Designing an antibody Fv against the chaperone TorD

The surface this antibody covers is a patch of helices and adjoining loops, together with the amino terminus, on the chaperone protein TorD from an unclassified Desulfuromonas. It mixes exposed nonpolar side chains with charged ones.

Target sequence: MLHVSQRRQLYAMFSTLFSYPDRVILEQLVSGQLLQPAQLLDQDAQLPKLAGENDLEALQVAFTDLFINRRGGVPAPPYGSVYLDAGEQLHGPSTGEVAQAYQAAGLVFEQSSTEPADFLATELEFLYFLVGKEEQGFERRDLQAAQSAVIRQARFFQRLFAPWIPEFCGRIAAEPSAHPVYAWAAARLACFCATEQEWLTKIAPE

Starting Fv: VH: QVQLQESGPGLVKPSETLSLTCSISGVTSLFIFISWIRQSPGKGLEWIGYIVYNGYTSYNPSLKSRLTISVDTSKNQFSLKITSVTAADTAVYYCASTGEDNPTALHYWGQGTPVTVSS VL: EIVLTQSPATLSVSPGGRASLSCRASQSVDDDLSWYQQKPGQAPRLVIYGASKRATDISPRFSGSRSGTDFNLTISRMQSGDFAVYFCQQDYSRHLTFGQGTKLEIK

All structures and binding outcomes here come from computed models of the complex, not from measurement. Binder residues carry H: or L: for the heavy or light chain, numbered sequentially along each; unprefixed residues belong to TorD. Each mutant is made from, and compared with, the best design so far, called the reference.

For this binder, H:p.Phe33Leu with H:p.Gly55Ile is predicted to hinder binding greatly. In the reference, H:Phe33 of CDR-H1 lies against Phe138 and Arg141, and the backbone of H:Gly55 in CDR-H2 hydrogen-bonds to His3. The mutant cannot be placed reliably, so lost ring packing and crowding near His3 are only possibilities.

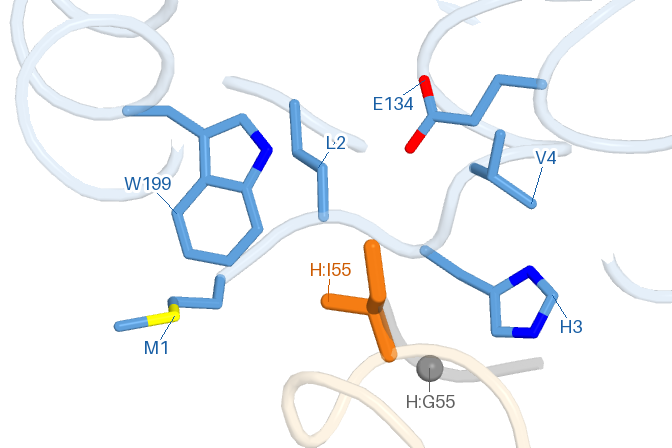
H:p.Gly55Ile near His3, Val4 and Glu134, with the old side chain gray, the new orange and target residues blue. Each close-up shows one of several predicted models, with close polar atoms joined by dashes; the description keeps to bonds found in a majority of the models.

If H:p.Thr104Ile and L:p.Asp91Asn are introduced, binding is expected to weaken sharply. Both original residues sit in CDR3 loops beside Arg141: H:Thr104 grazes it, and L:Asp91 offers it a backbone hydrogen bond. No dependable complex emerges, though removing negative charge beside an arginine is a plausible cost.

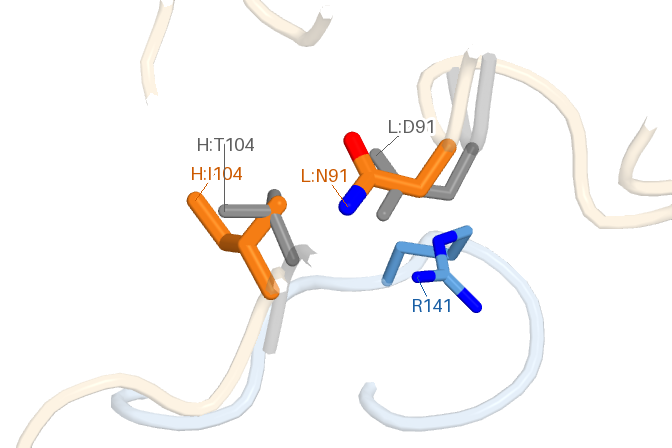
L:p.Asp91Asn and H:p.Thr104Ile around Arg141.

With H:p.Leu30Trp and H:p.Tyr50Ser, the modelled association seems to deteriorate severely. H:Leu30 rests on Ile203, while H:Tyr50 only brushes Phe138 and Arg141. One side chain grows as the other shrinks, and the uncertain model cannot tell us which matters.

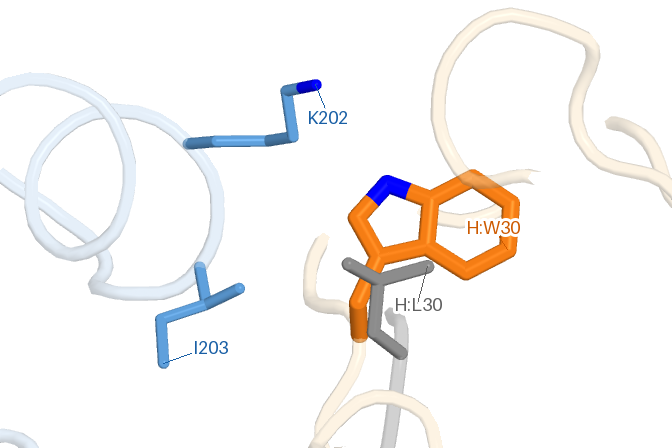
H:p.Leu30Trp beside Lys202 and Ile203.

The H:p.Tyr56Arg, L:p.Asp91Asn and L:p.Leu96Met substitutions greatly reduce predicted affinity. H:Tyr56 normally covers Phe138 and Glu139, while both light-chain positions border Arg141. Arginine might seem a good partner for Glu139, but no convincing bound arrangement is found.

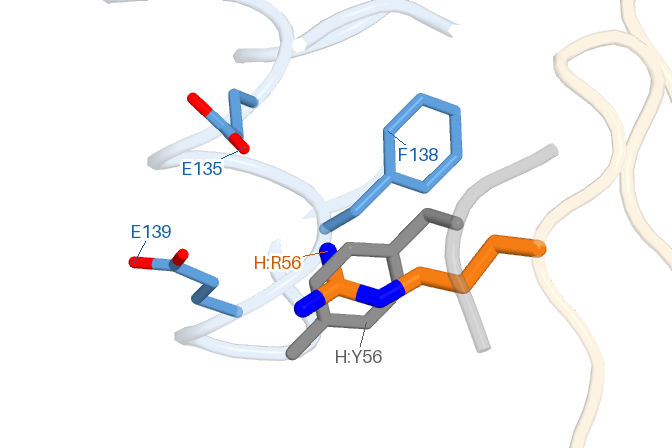
H:p.Tyr56Arg beside Glu135, Phe138 and Glu139.

Under H:p.Tyr56Lys and L:p.Asp91Gln, computed affinity moves far downward, again without a trustworthy structure. Like the previous mutant, this one trades the ring on Phe138 for a cation and neutralizes the acid near Arg141. Either change could be responsible.

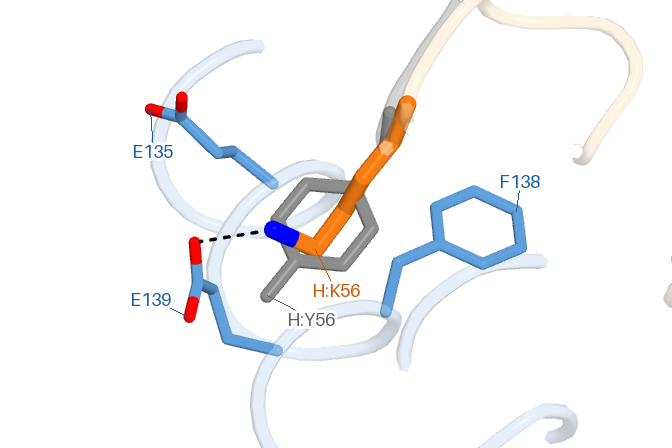
H:p.Tyr56Lys beside Glu135, Phe138 and Glu139.

For this binder, H:p.Phe33Tyr is predicted to help binding greatly. The ring keeps its contacts with Phe138 and Arg141 and now reaches Leu143, while the added hydroxyl hydrogen-bonds to the Phe138 backbone. Nearby, H:Phe31 gains Ala146 and Pro205, although framework H:Thr73 loses its backbone bond to Lys202. The likely advantage is a polar anchor added without sacrificing aromatic packing. This mutant becomes the reference.

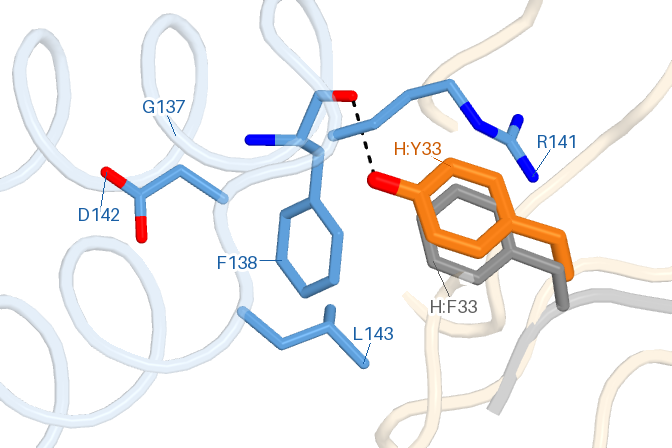
H:p.Phe33Tyr among Phe138, Arg141 and Leu143.

If H:p.Leu30Asp is introduced, binding is expected to weaken drastically. H:Leu30 lies against Lys202 and Ile203, and the aspartate mutant has no reliable placement. Despite the nearby lysine, this spot appears to need nonpolar surface, which a short, strongly hydrated side chain cannot supply.

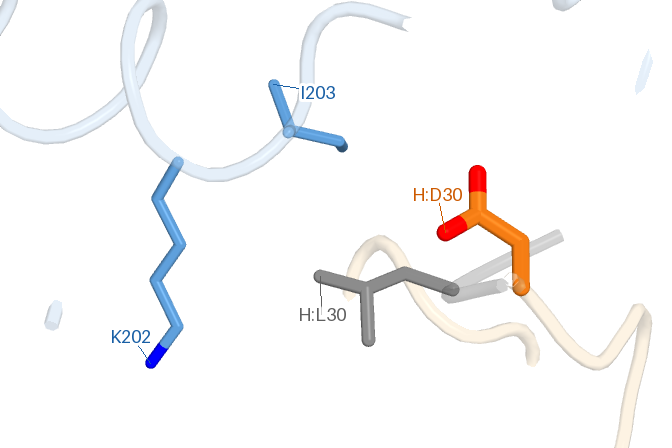
H:p.Leu30Asp, overlaid on the reference pose, beside Lys202 and Ile203.

With H:p.Pro103Ser and L:p.Arg94Gly, the modelled association seems to improve. Both positions actually give up contacts: serine lacks the proline's backbone bond to Arg141 and most of its packing, and glycine loses a salt bridge to Glu139. In exchange, H:Tyr50 and the H:Thr104 backbone hydrogen-bond to Arg141, and H:Asn102 meets Leu143. The loops may be settling better around Arg141, though neither edit can be credited alone. Both are carried forward.

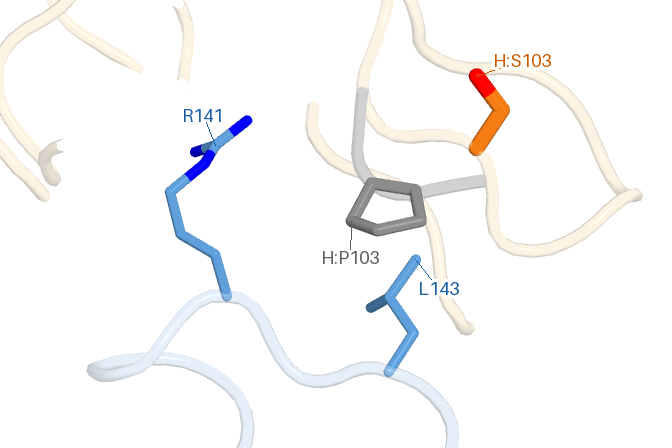
H:p.Pro103Ser beside Arg141 and Leu143.

The H:p.Leu30Lys, H:p.Asn54Ser and H:p.Tyr56Leu substitutions sharply reduce predicted affinity. In the reference, H:Asn54 hydrogen-bonds to Glu134 and pairs backbones with Val4, while H:Tyr56 spans Glu135, Phe138 and Glu139. The new contacts are unresolved, but smaller CDR-H2 side chains and a lysine facing Lys202 could each be unfavorable.

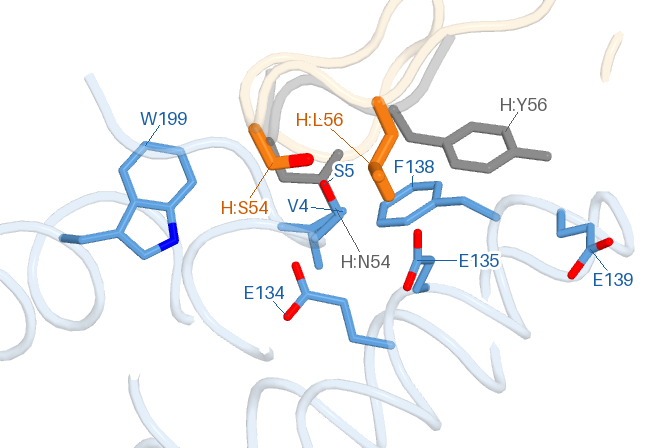
H:p.Tyr56Leu and H:p.Asn54Ser, overlaid on the reference pose, near Val4, Glu134, Phe138 and Glu139.

Under H:p.Leu30Phe, H:p.Asn54Gln and L:p.Gly94Glu, computed affinity moves upward. H:Phe30 presents a larger nonpolar face to Lys202 and Ile203. H:Gln54 keeps the backbone pairing with Val4 and extends its packing to Ile203, but drops the Glu134 hydrogen bond; the bond from H:Gly55 to His3 also goes. L:Glu94 only skims Glu139 and Arg141. Better coverage of Ile203 may outweigh the lost bonds, although the edits are not separated. All three enter the reference.

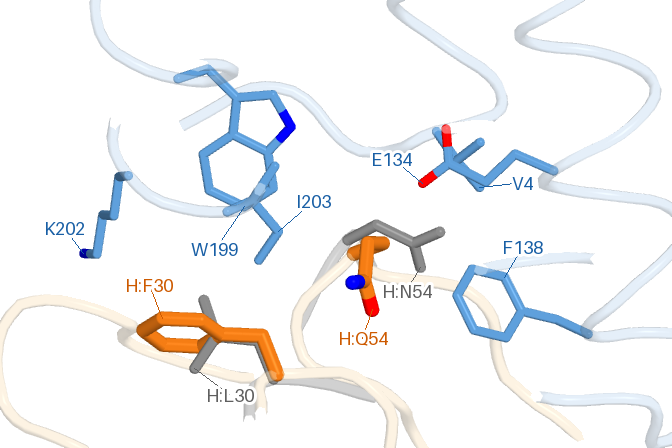
H:p.Asn54Gln and H:p.Leu30Phe near Val4, Phe138, Trp199, Lys202 and Ile203.

For this binder, H:p.Thr104Arg is predicted to hinder binding. Threonine fits against Arg141 and Leu143. Arginine hydrogen-bonds to the Arg141 backbone but leaves Leu143 and brings like charges together. The salt bridge that L:Asp91 makes with Arg141 in the reference also disappears, suggesting that the long cation disturbs its neighbors.

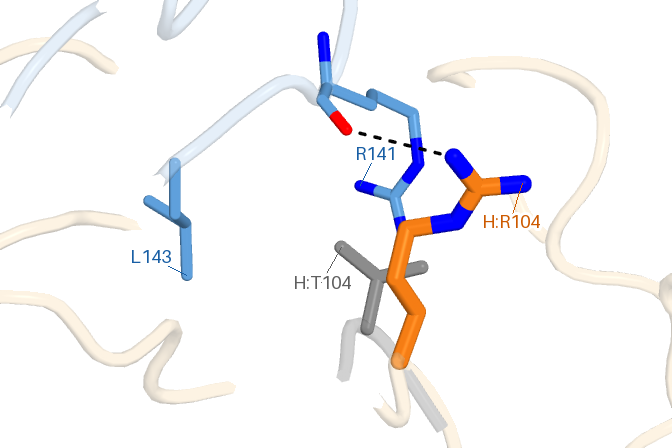
H:p.Thr104Arg beside Arg141 and Leu143.

If H:p.Tyr33Glu, H:p.Gln54Tyr and H:p.Thr98Ile are introduced, binding is expected to weaken greatly. H:Thr98 has only a glancing contact with Leu143, whereas H:Tyr33 and H:Gln54 both press against Phe138. Losing the H:Tyr33 ring is a reasonable suspect, but there is no credible structure to inspect.

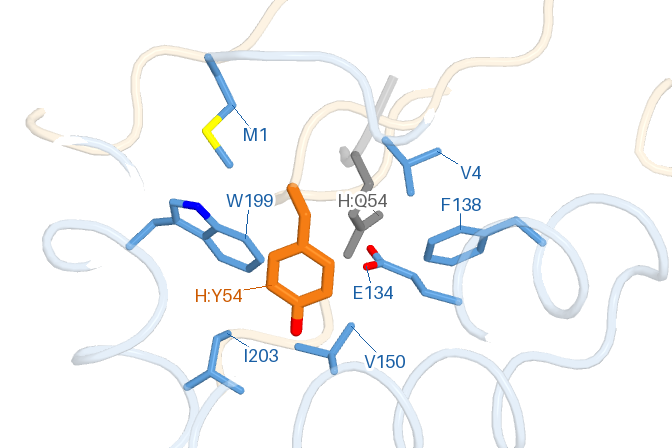
H:p.Gln54Tyr among Val4, Phe138, Trp199 and Ile203.

With H:p.Tyr53Val, H:p.Thr104Arg and L:p.Asp91Gly, the modelled association seems to deteriorate badly. H:Val53 is peripheral, like the tyrosine it replaces. H:Arg104 finds hydrogen bonds to the Phe138 and Glu139 backbones, yet again sits close to Arg141, while L:Gly91 loses both the salt bridge and the backbone bond to that residue. The new bonds apparently cannot repay a poorer charge balance.

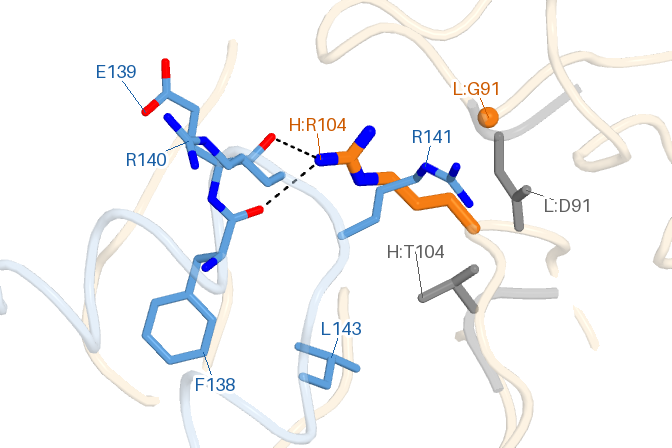
H:p.Thr104Arg and L:p.Asp91Gly near Phe138, Glu139 and Arg141.

The H:p.Tyr33Trp and H:p.Gly55Leu substitutions greatly reduce predicted affinity. Tryptophan is bulkier and lacks the hydroxyl that bonds to the Phe138 backbone, and leucine adds bulk where glycine just reaches His3. The binding geometry is uncertain, and neither edit can be singled out.

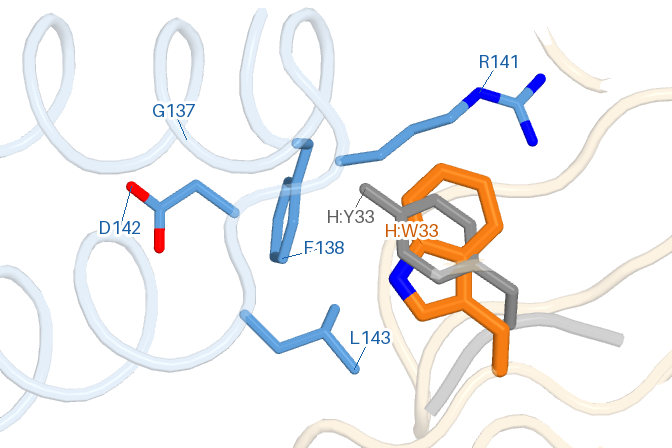
H:p.Tyr33Trp among Phe138, Arg141 and Leu143.

Under H:p.Tyr53Phe, H:p.Asn102Asp and H:p.Ala105Gly, computed affinity hardly moves. H:Phe53 stays marginal, and H:Gly105, like the alanine, has no lasting target contact. H:Asp102 eases away from Leu143, while H:Ser103 takes over from H:Thr104 in bonding to Arg141 and touching Leu143. CDR-H3 appears able to redistribute this work. The reference is unchanged.

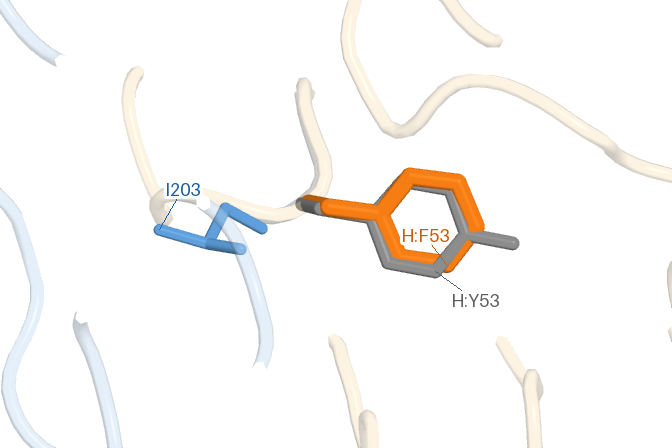
H:p.Tyr53Phe beside Ile203.

For this binder, H:p.Tyr33Gln is predicted to hinder binding. Glutamine hydrogen-bonds to Arg141 and retains Leu143, but gives up both the packing and the backbone bond with Phe138. The L:Asp91 salt bridge is lost too. A flexible polar group seems an incomplete substitute for a hydroxyl held on a ring.

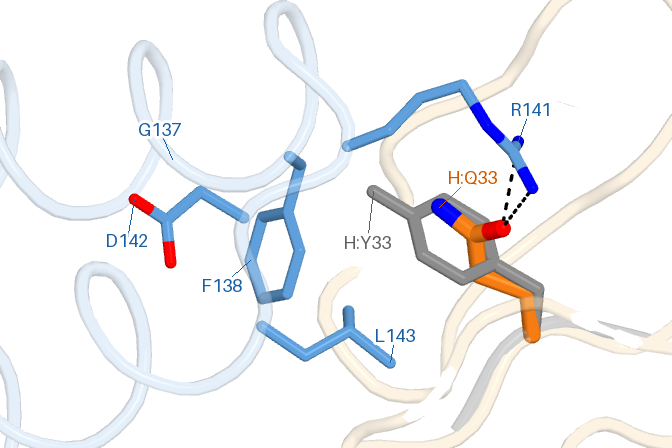
H:p.Tyr33Gln among Phe138, Arg141 and Leu143.

If H:p.Tyr50Glu, H:p.Val52Ile and H:p.Gln54Ser are introduced, binding is expected to weaken sharply. H:Glu50 replaces the tyrosine's packing and hydrogen bond on Arg141 with a salt bridge, but L:Asp91 loses its own bridge there. H:Ile52 still meets Phe138, whereas H:Ser54 no longer reaches Trp199 or Ile203. The mutant thus exchanges one ion pair for another while shedding packing, which may explain the decline.

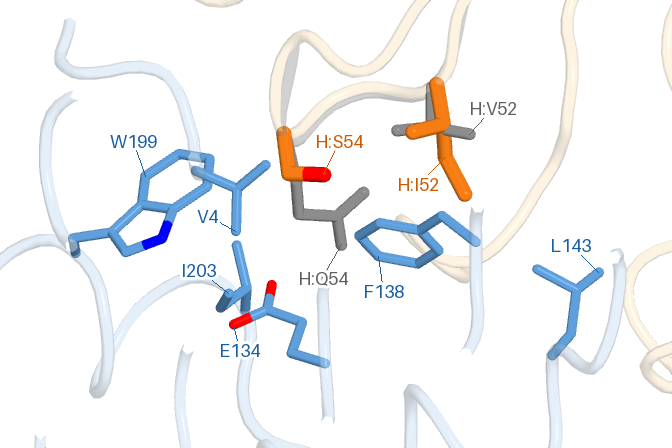
H:p.Gln54Ser and H:p.Val52Ile near Val4, Phe138, Trp199 and Ile203.

The best design overall, predicted to bind far better than the start, carries H:p.Leu30Phe, H:p.Phe33Tyr, H:p.Asn54Gln, H:p.Pro103Ser and, by way of glycine, L:p.Arg94Glu.

Its sequence: VH: QVQLQESGPGLVKPSETLSLTCSISGVTSFFIYISWIRQSPGKGLEWIGYIVYQGYTSYNPSLKSRLTISVDTSKNQFSLKITSVTAADTAVYYCASTGEDNSTALHYWGQGTPVTVSS VL: EIVLTQSPATLSVSPGGRASLSCRASQSVDDDLSWYQQKPGQAPRLVIYGASKRATDISPRFSGSRSGTDFNLTISRMQSGDFAVYFCQQDYSEHLTFGQGTKLEIK

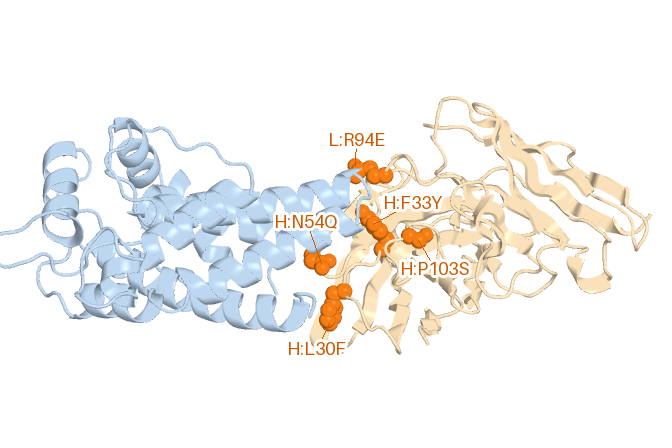
The whole complex, with TorD pale blue, the Fv pale orange and side chains that differ from the start as orange spheres.

The predictions favor a binder that surrounds Phe138 and Arg141. The clearest preference is for H:Tyr33, which combines aromatic packing with a hydrogen bond to the target backbone and outperforms both phenylalanine and glutamine as single edits. H:Phe31, H:Val52 and H:Tyr56 add nonpolar cover over Phe138. Toward Trp199, Lys202 and Ile203, the favored design uses a hydrophobic H:Phe30, the long reach of H:Gln54 and support from H:Thr73. Around Arg141, it uses hydrogen bonds from H:Tyr50 and the H:Thr104 backbone, together with the negative charge of L:Asp91.

The models argue against aspartate at H:30 and arginine at H:104. Removing the L:Asp91 acid, replacing the H:Tyr56 ring or enlarging H:Gly55 also looks risky, although those edits appear only in combination. On this surface, a new hydrogen bond or salt bridge seems most useful when the surrounding packing and charge balance are preserved.